# Supplementary Note: Mutations in an 83-Residue Minibinder Against a Winkia Barstar-Domain Protein

The target is the barstar (barnase inhibitor) domain-containing protein from Winkia.

Target sequence: MDIISRQFFPHLEGRVVENIWPYLTGEYQKIVNFDASVGEFWDAMGSALEGASVAGYRVPEELLKAVEEECDDLSYAPDSIDRWIATRFLDKIRAFDDVPASVS

Starting binder sequence: MIKLVKISKSEDPDFPDYKFDLEFEGLEVSFYFLDNGKGELEYQFLSLGGLLREPSKYLKNHPELKKELDELAEEVAKEVAKQ

In silico complex, binder last:
Amino acid sequence: MDIISRQFFPHLEGRVVENIWPYLTGEYQKIVNFDASVGEFWDAMGSALEGASVAGYRVPEELLKAVEEECDDLSYAPDSIDRWIATRFLDKIRAFDDVPASVS
Amino acid sequence: MIKLVKISKSEDPDFPDYKFDLEFEGLEVSFYFLDNGKGELEYQFLSLGGLLREPSKYLKNHPELKKELDELAEEVAKEVAKQ
Repeated sequence: MDIISRQFFPHLEGRVVENIWPYLTGEYQKIVNFDASVGEFWDAMGSALEGASVAGYRVPEELLKAVEEECDDLSYAPDSIDRWIATRFLDKIRAFDDVPASVS
Repeated sequence: MIKLVKISKSEDPDFPDYKFDLEFEGLEVSFYFLDNGKGELEYQFLSLGGLLREPSKYLKNHPELKKELDELAEEVAKEVAKQ
């Protein structure tokens, strides 16, 4: 299944979703595409991060930091739903072993 | 077109009263409704995977889904009123 290639993701959400996409199950790929099809790109990214946590995929640290920085730039409160959507799995993802660079 | 999988009443007091488990275009999705005390069920959330979402954009962009859900919620509200 392909990412909705004609959907215009914001820069961060697009980078995160594209990075995670090969490691998502078909079910999570459908969820991400459904969110994106209605313009809910923050939720699409959140679903991709959820899928990465289920798959045991260590998302690159620069992307995880970028997610946290975007929450700060958008002034999301520590207990807001939007920060929770983006950050609830980050600790779990950081605990996975790094994926070798030659994984394809 | 939706396929209704299950309608259940929530046992969690922190969650809305009713959960409609559906299949829509091959995707499992759940919609949560609150009984407003006036004989109507009001949309609260939808869930996909482990994430709850505000439903308005999903319903706006899928009017046939909204139509079928509105009809189902009305029918359920009538059955609840008989109890």

All structures and binding outcomes described here come from a structure prediction model; none has been measured.

## Strands 4 and 5 at target Phe34 and Asp35

Round 1 combines Leu48Val and Arg53Lys. In the starting binder, Leu48 on strand 4 rests against target Ile31 and Phe34, while Arg53 on strand 5 forms a salt bridge with target Asp35 and a hydrogen bond to target Ser47. The pair, applied to this binder, yields a much looser predicted binder of the target, and the starting design stays in place. The model no longer places either new side chain with confidence. Lysine keeps the positive charge but not arginine's broad, multiply bonding head group, which may matter here; the loss cannot be divided between the two mutations.

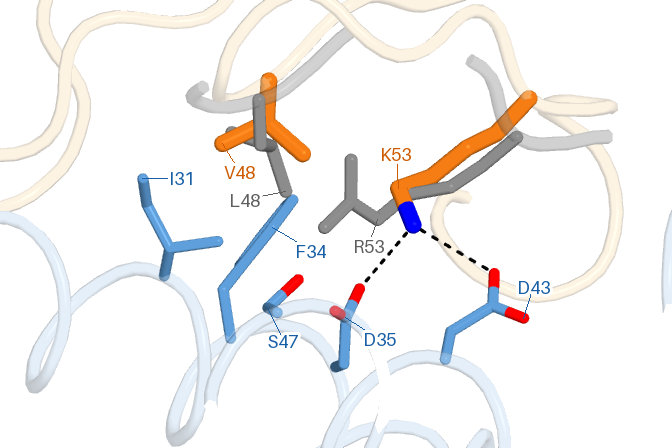
Leu48Val and Arg53Lys near target Ile31, Phe34, Asp35, Asp43 and Ser47, with the old side chains in gray, the new ones in orange and the target's residues in blue. Dashes in these pictures mark polar contacts in a single prediction; a bond that most other predictions lack is treated as absent in the text.

Round 2 combines Leu48Trp and Arg53His at the same two positions, so the same contacts with target Ile31, Phe34, Asp35 and Ser47 are at stake. Think of this pair as a large predicted downgrade to binding; the starting design is kept. Neither replacement settles into a trustworthy position. Tryptophan is much bulkier than leucine and may not fit the space beside Phe34, though the histidine could equally be responsible.

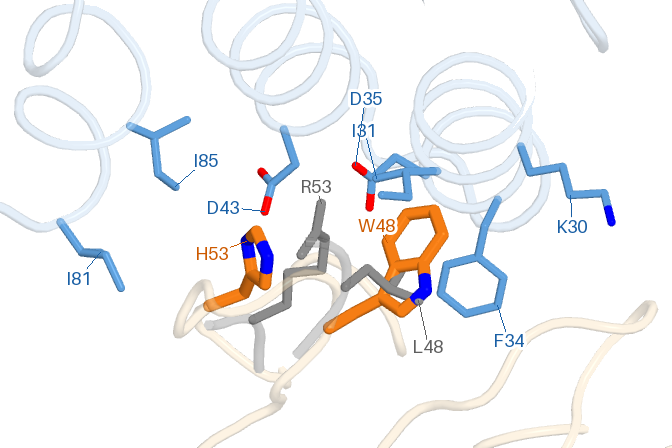
Leu48Trp and Arg53His near target Lys30, Ile31, Phe34, Asp35, Asp43, Ile81 and Ile85.

## Helix 1 at target Val38

Round 3 combines Phe15Trp and Asn61Tyr. Phe15 sits in a loop without a lasting target contact; Asn61, on helix 1, lies against target Val38. For the double variant, the predicted affinity shows a gain, and both mutations enter the working design. Tyr61 still meets Val38, and the neighboring binder residue His62 gains a hydrogen bond to target Ser37. Arg53 no longer packs against Asp35 but keeps its salt bridge. Tyrosine offers Val38 a larger nonpolar surface than asparagine, a plausible source of the gain, although the share owed to Trp15 is unknown.

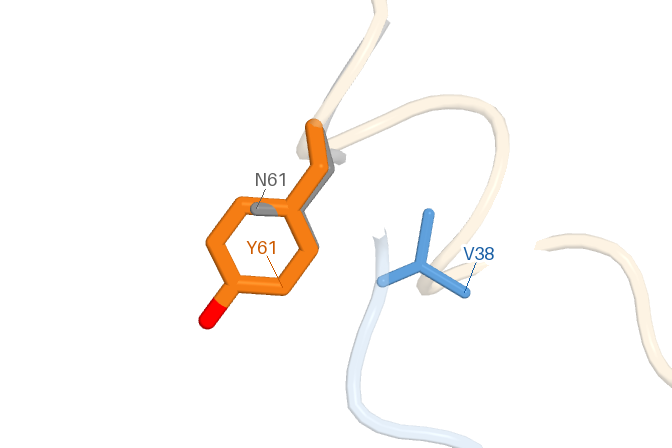
Asn61Tyr beside target Val38.

## Strands 3 to 5 and helix 1 around target Phe34

Round 4 combines Leu48Lys and Gly49Asn. Leu48 still covers target Ile31 and Phe34; Gly49, in the loop that follows, only grazes target Tyr28, Ile31 and Glu50. The variant's predicted affinity for the target, set against the working design, is much lower, so neither mutation is carried forward. The interface around both residues becomes uncertain in the model. A charged lysine is probably a poor partner for the nonpolar Ile31 and Phe34, but the added bulk at position 49 may contribute.

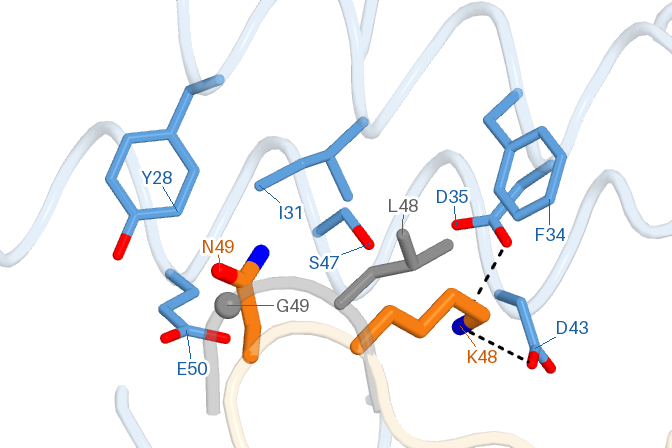
Leu48Lys and Gly49Asn near target Tyr28, Ile31, Phe34, Asp35, Asp43, Ser47 and Glu50.

Round 5 combines Leu48Arg and Leu51Phe. Leu48 has the contacts just described, and Leu51 on strand 5 packs against target Asp43, Trp84 and Ile85. Introducing the two together is predicted to lower binding to the target sharply, and the working design is unchanged. No reliable placement emerges for Arg48 or Phe51. Arginine again sets a charge against a nonpolar patch, a likely cost, while the effect of Phe51 by itself remains open.

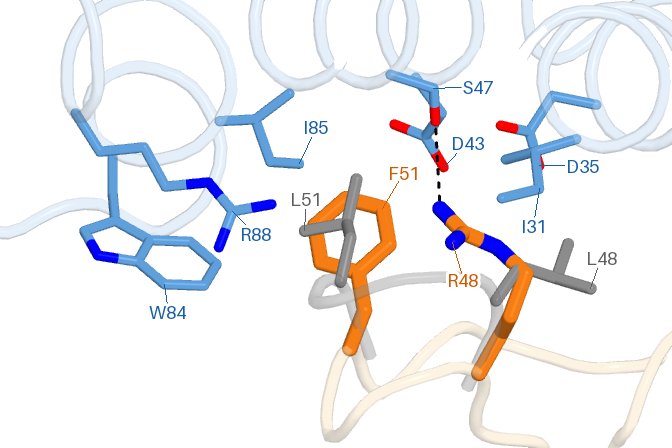
Leu48Arg and Leu51Phe near target Ile31, Asp35, Asp43, Ser47, Trp84, Ile85 and Arg88.

Round 6 combines Leu48Gln and Lys57Glu. Besides Leu48 on Ile31 and Phe34, this touches Lys57 of helix 1, which packs against target Val38 and Glu40 and forms a salt bridge with Glu40. Under these mutations, the computed affinity of the binder moves far downward; the working design keeps Leu48 and Lys57. The model gives no dependable contacts for the new residues. Glu57 would bring a negative charge toward the target's own Glu40, a probable source of repulsion, but Gln48 changes at the same time.

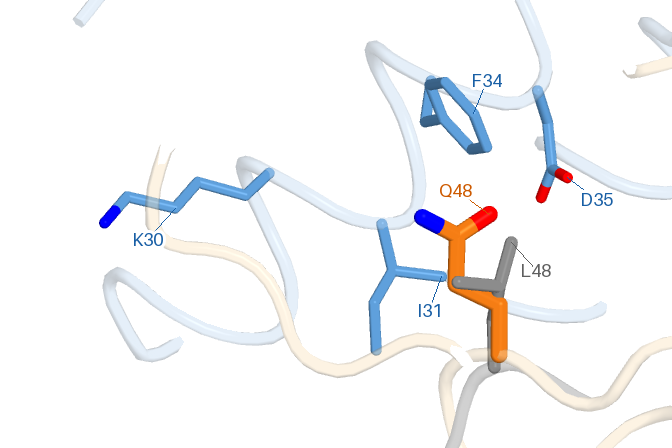
Leu48Gln, laid onto the earlier design's pose, near target Lys30, Ile31, Phe34 and Asp35.

Round 7 combines Leu27Phe and Leu46Ala. Leu27 on strand 3 packs against target Lys30, Ile31 and Phe34; Leu46 on strand 4 makes only marginal contact with Phe34. This pair, applied to the binder, gives a much looser predicted complex, and both leucines stay. Neither new side chain can be located with confidence. Phenylalanine is larger than leucine and may crowd the site, though the trimmed residue at position 46 is not ruled out.

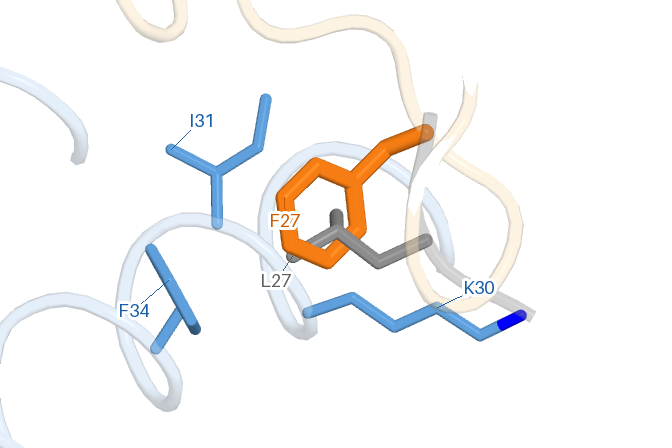
Leu27Phe near target Lys30, Ile31 and Phe34.

Round 8 combines Leu46Phe and Tyr58Trp. Leu46 touches Phe34 only lightly, whereas Tyr58 on helix 1 packs against target Phe34, Asp35, Val38 and Glu40 and hydrogen-bonds to Asp35. Think of the pair as a large downgrade to predicted binding; it is not adopted. Phe46 finds no lasting contact. Trp58 keeps Phe34 and Val38 but loses Asp35, with its hydrogen bond, and Glu40. The binder's Leu51 shifts from Asp43 to Gly46 and Phe89, and Lys57 loses its salt bridge with Glu40. The missing Tyr58 hydrogen bond is a reasonable suspect, not a proven one.

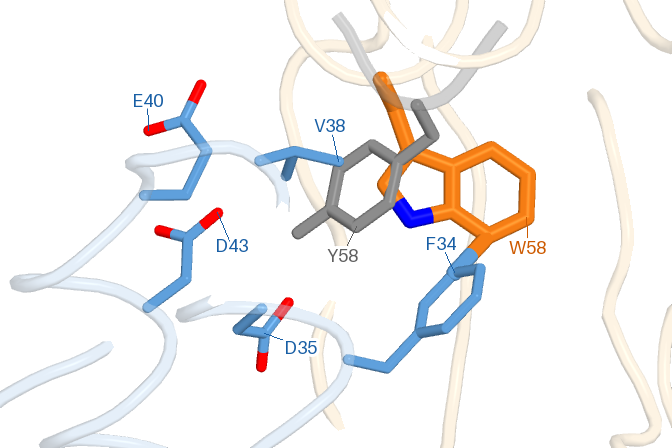
Tyr58Trp near target Phe34, Asp35, Val38, Glu40 and Asp43.

Round 9 combines Leu27Phe and Arg53Val. Leu27 covers target Lys30, Ile31 and Phe34; Arg53 holds the salt bridge with Asp35 and the hydrogen bond to Ser47. For this variant, the predicted affinity shows a large loss, and the working design stands. Both replacements lack a credible placement. Valine has no charge to pair with Asp35, which may explain much of the drop, but Phe27 is present too.

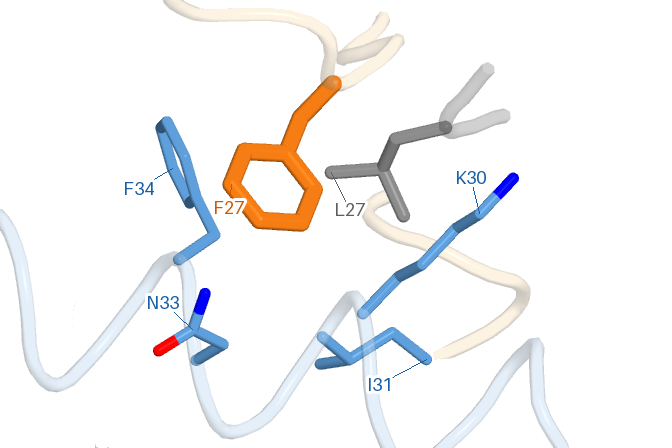
Leu27Phe near target Lys30, Ile31, Asn33 and Phe34.

Round 10 makes a single mutation, Leu48Ile, where leucine packs against target Ile31 and Phe34. The variant's predicted affinity for the target, relative to the working design, is higher, and Ile48 is carried forward. Isoleucine keeps both contacts. Leu51 again trades Asp43 for Gly46 and Phe89, Arg53 now packs on Asp43, and the Lys57 salt bridge is absent. Since the Leu51 and Lys57 changes also accompany round 8's loss, they do not settle the matter. Isoleucine retains leucine's size and nonpolar character in a different shape, which perhaps fits better.

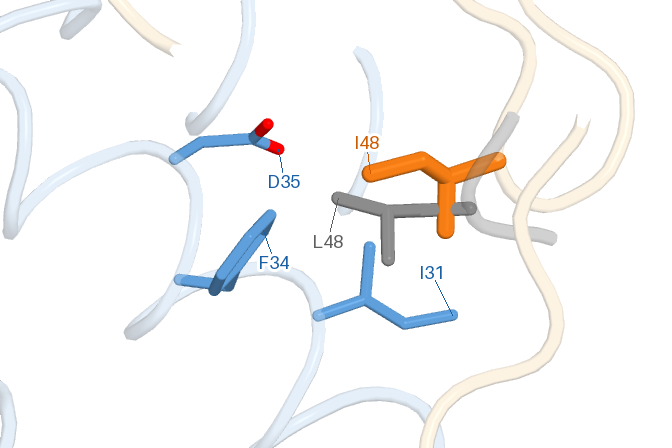
Leu48Ile near target Ile31, Phe34 and Asp35.

Round 11 makes a single mutation, Leu34Phe, on strand 3, where the leucine has no steady contact with the target. Introducing it is predicted to leave binding to the target essentially intact, and the working design retains Leu34. Phe34 of the binder makes no steady contact either, which is consistent with the small effect.

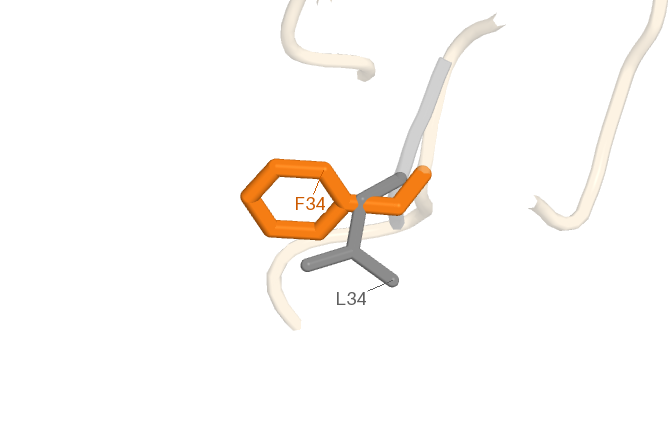
Leu34Phe, with no target residue close enough to be drawn.

## The target's acidic residues Asp35, Glu40 and Asp43

Round 12 combines Leu27Glu and Tyr58Asp. Leu27 now packs against target Phe34 alone; Tyr58 packs against Phe34, Asp35, Val38 and Glu40 and hydrogen-bonds to both Asp35 and Asp43. Under this pair, the affinity is predicted to move far downward, and neither mutation is kept. The model loses a confident view of both residues. Asp58 would place a negative charge among three target acids, a likely penalty, but Glu27 may also do harm.

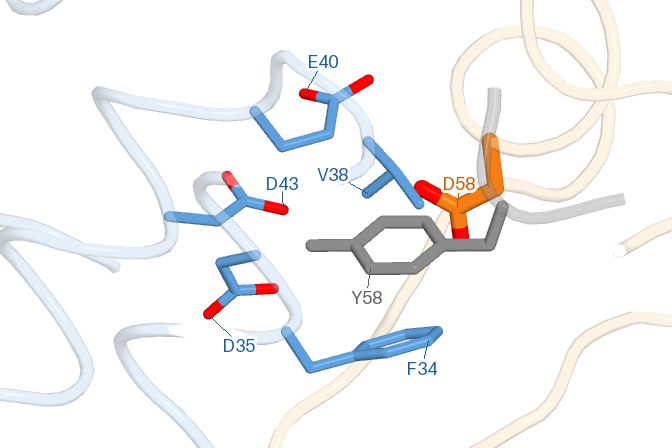
Tyr58Asp near target Phe34, Asp35, Val38, Glu40 and Asp43.

Round 13 combines Arg53Gln and Tyr58Met. Arg53 forms a salt bridge with target Asp35, packs on Asp43 and hydrogen-bonds to Ser47; Tyr58 has the contacts given in round 12. The double variant yields a far looser predicted binder, so Arg53 and Tyr58 remain. Neither Gln53 nor Met58 is placed reliably. Glutamine lacks arginine's charge and methionine lacks tyrosine's hydroxyl, so polar links to the acids are probably lost, in unknown proportion.

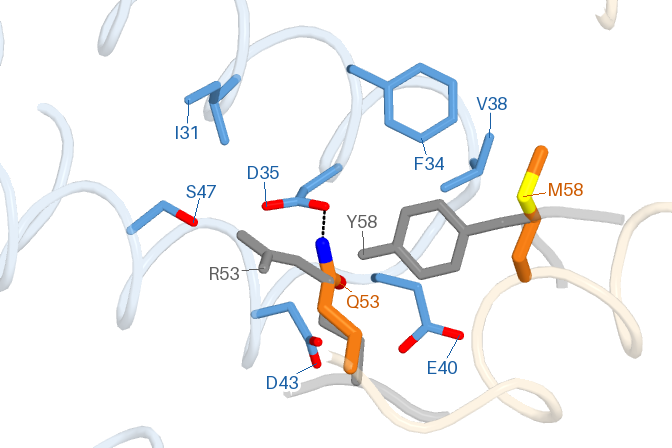
Arg53Gln and Tyr58Met near target Ile31, Phe34, Asp35, Val38, Glu40, Asp43 and Ser47.

## Helices 1 and 2

Round 14 combines Tyr61Lys and Leu72Ile. Tyr61 lies against target Val38; Leu72, on helix 2, has no lasting target contact. Think of the pair as a predicted upgrade to binding, and both mutations join the working design. Lys61 still packs on Val38, and Ile72 remains without a steady contact. Lysine's long hydrocarbon chain can plausibly cover Val38 as tyrosine does, but the contacts do not explain why the pair improves on it.

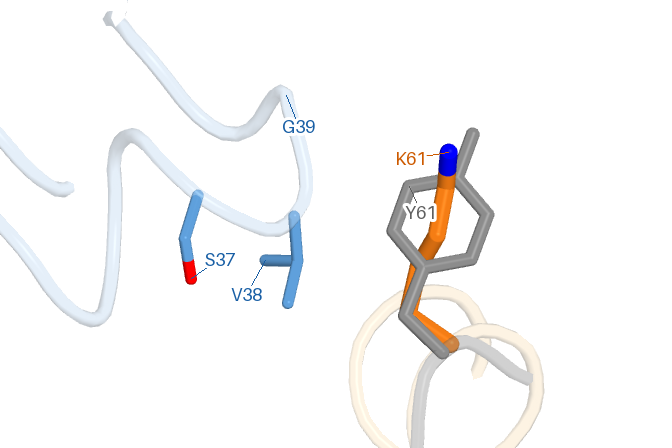
Tyr61Lys near target Ser37, Val38 and Gly39.

## Strand 4, strand 5 and helix 1

Round 15 combines Gln44Ile and Ile48Val, both on strand 4. Gln44 has no steady target contact, while Ile48 packs against target Ile31 and Phe34. For this variant, the predicted affinity shows a large loss, and Gln44 and Ile48 stay. Val48 keeps both contacts and Lys57 regains its salt bridge with Glu40, yet Phe45 loses target Ile81 and Leu51 loses Gly46 and Phe89. Valine is smaller than isoleucine and may fill the site less well; Ile44 could also be at fault.

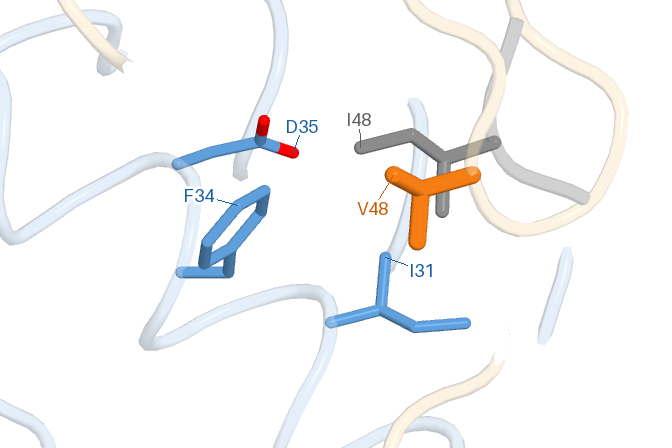
Ile48Val near target Ile31, Phe34 and Asp35.

Round 16 combines Arg53Ser and Glu54Val. Arg53 engages target Asp35, Asp43 and Ser47 as before; Glu54, in the adjoining loop, has no steady target contact. The variant's predicted affinity, compared with the working design, is much lower, and both original residues are retained. The model offers no secure position for Ser53 or Val54. Serine is short and uncharged, so it cannot replace the salt bridge to Asp35, the likelier cause given Glu54's lack of contact.

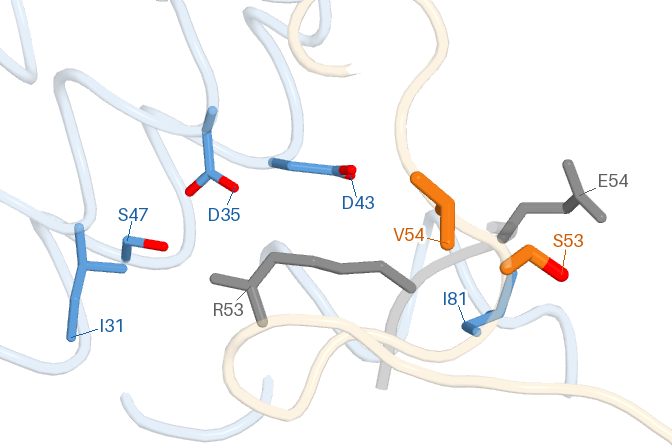
Arg53Ser and Glu54Val, laid onto the earlier design's pose, near target Ile31, Asp35, Asp43, Ser47 and Ile81.

Round 17 makes a single mutation, Tyr58Trp. Tyr58 packs against target Phe34, Asp35, Val38 and Glu40 and hydrogen-bonds to Asp35 and Asp43. Introducing tryptophan is predicted to lower binding to the target sharply, and Tyr58 stays. Trp58 has no confident placement. With no second mutation present, the loss belongs to this change; tryptophan is larger and lacks tyrosine's hydroxyl, a likely reason.

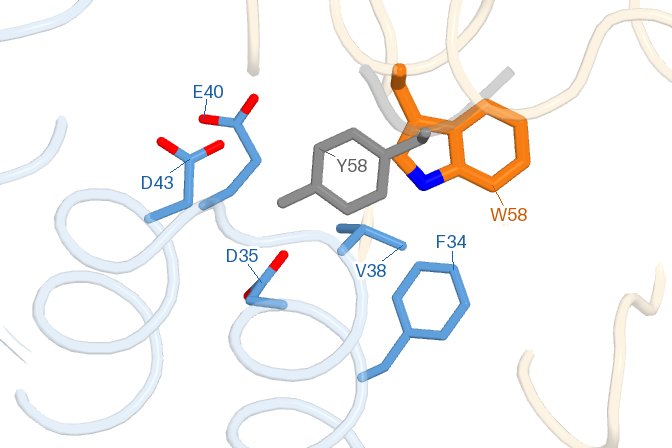
Tyr58Trp near target Phe34, Asp35, Val38, Glu40 and Asp43.

The best design overall is therefore the one reached in round 14, carrying Phe15Trp, Leu48Ile, Asn61Lys and Leu72Ile relative to the start. It is predicted to bind far better than the starting binder, with a confidently modelled interface.

Final binder sequence: MIKLVKISKSEDPDWPDYKFDLEFEGLEVSFYFLDNGKGELEYQFLSIGGLLREPSKYLKKHPELKKELDEIAEEVAKEVAKQ

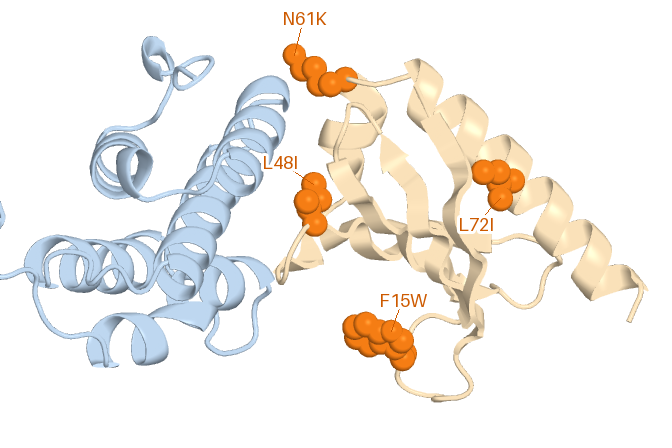
The whole final complex, with the target in pale blue, the binder in pale orange and the side chains that differ from the start as orange spheres.

## What this target wants from a binder

The predictions favor a nonpolar center flanked by polar anchors. At the center, binder Phe24, Leu27 and residue 48 cover target Phe34. Position 48 favors isoleucine, with leucine workable; valine, tryptophan, lysine, arginine and glutamine all appear in much weaker variants, though always beside a second mutation. Leucine is the safest choice at position 27, where phenylalanine and glutamate fare badly, again only in pairs. Leu51 and Leu52 extend the nonpolar contact to target Trp84.

Position 58 favors tyrosine, which combines an aromatic face with hydrogen bonds to target Asp35 and Asp43. This is the firmest lesson, because tryptophan alone brings a large predicted loss. Position 53 favors arginine: lysine, histidine, valine, glutamine and serine all accompany large losses, each with a partner mutation. Lys57 suits the neighborhood of target Glu40, and a negative charge there looks unwise, though its salt bridge is absent from the best design.

Position 61 is more forgiving, since asparagine, tyrosine and lysine all reach target Val38, and lysine is present in the best design. Gly50 contributes backbone hydrogen bonds to target Glu50 and Arg88 and was never varied. Above all, the predictions advise against placing charge beside Phe34, adding negative charge near the target's acids, or replacing Tyr58 and Arg53.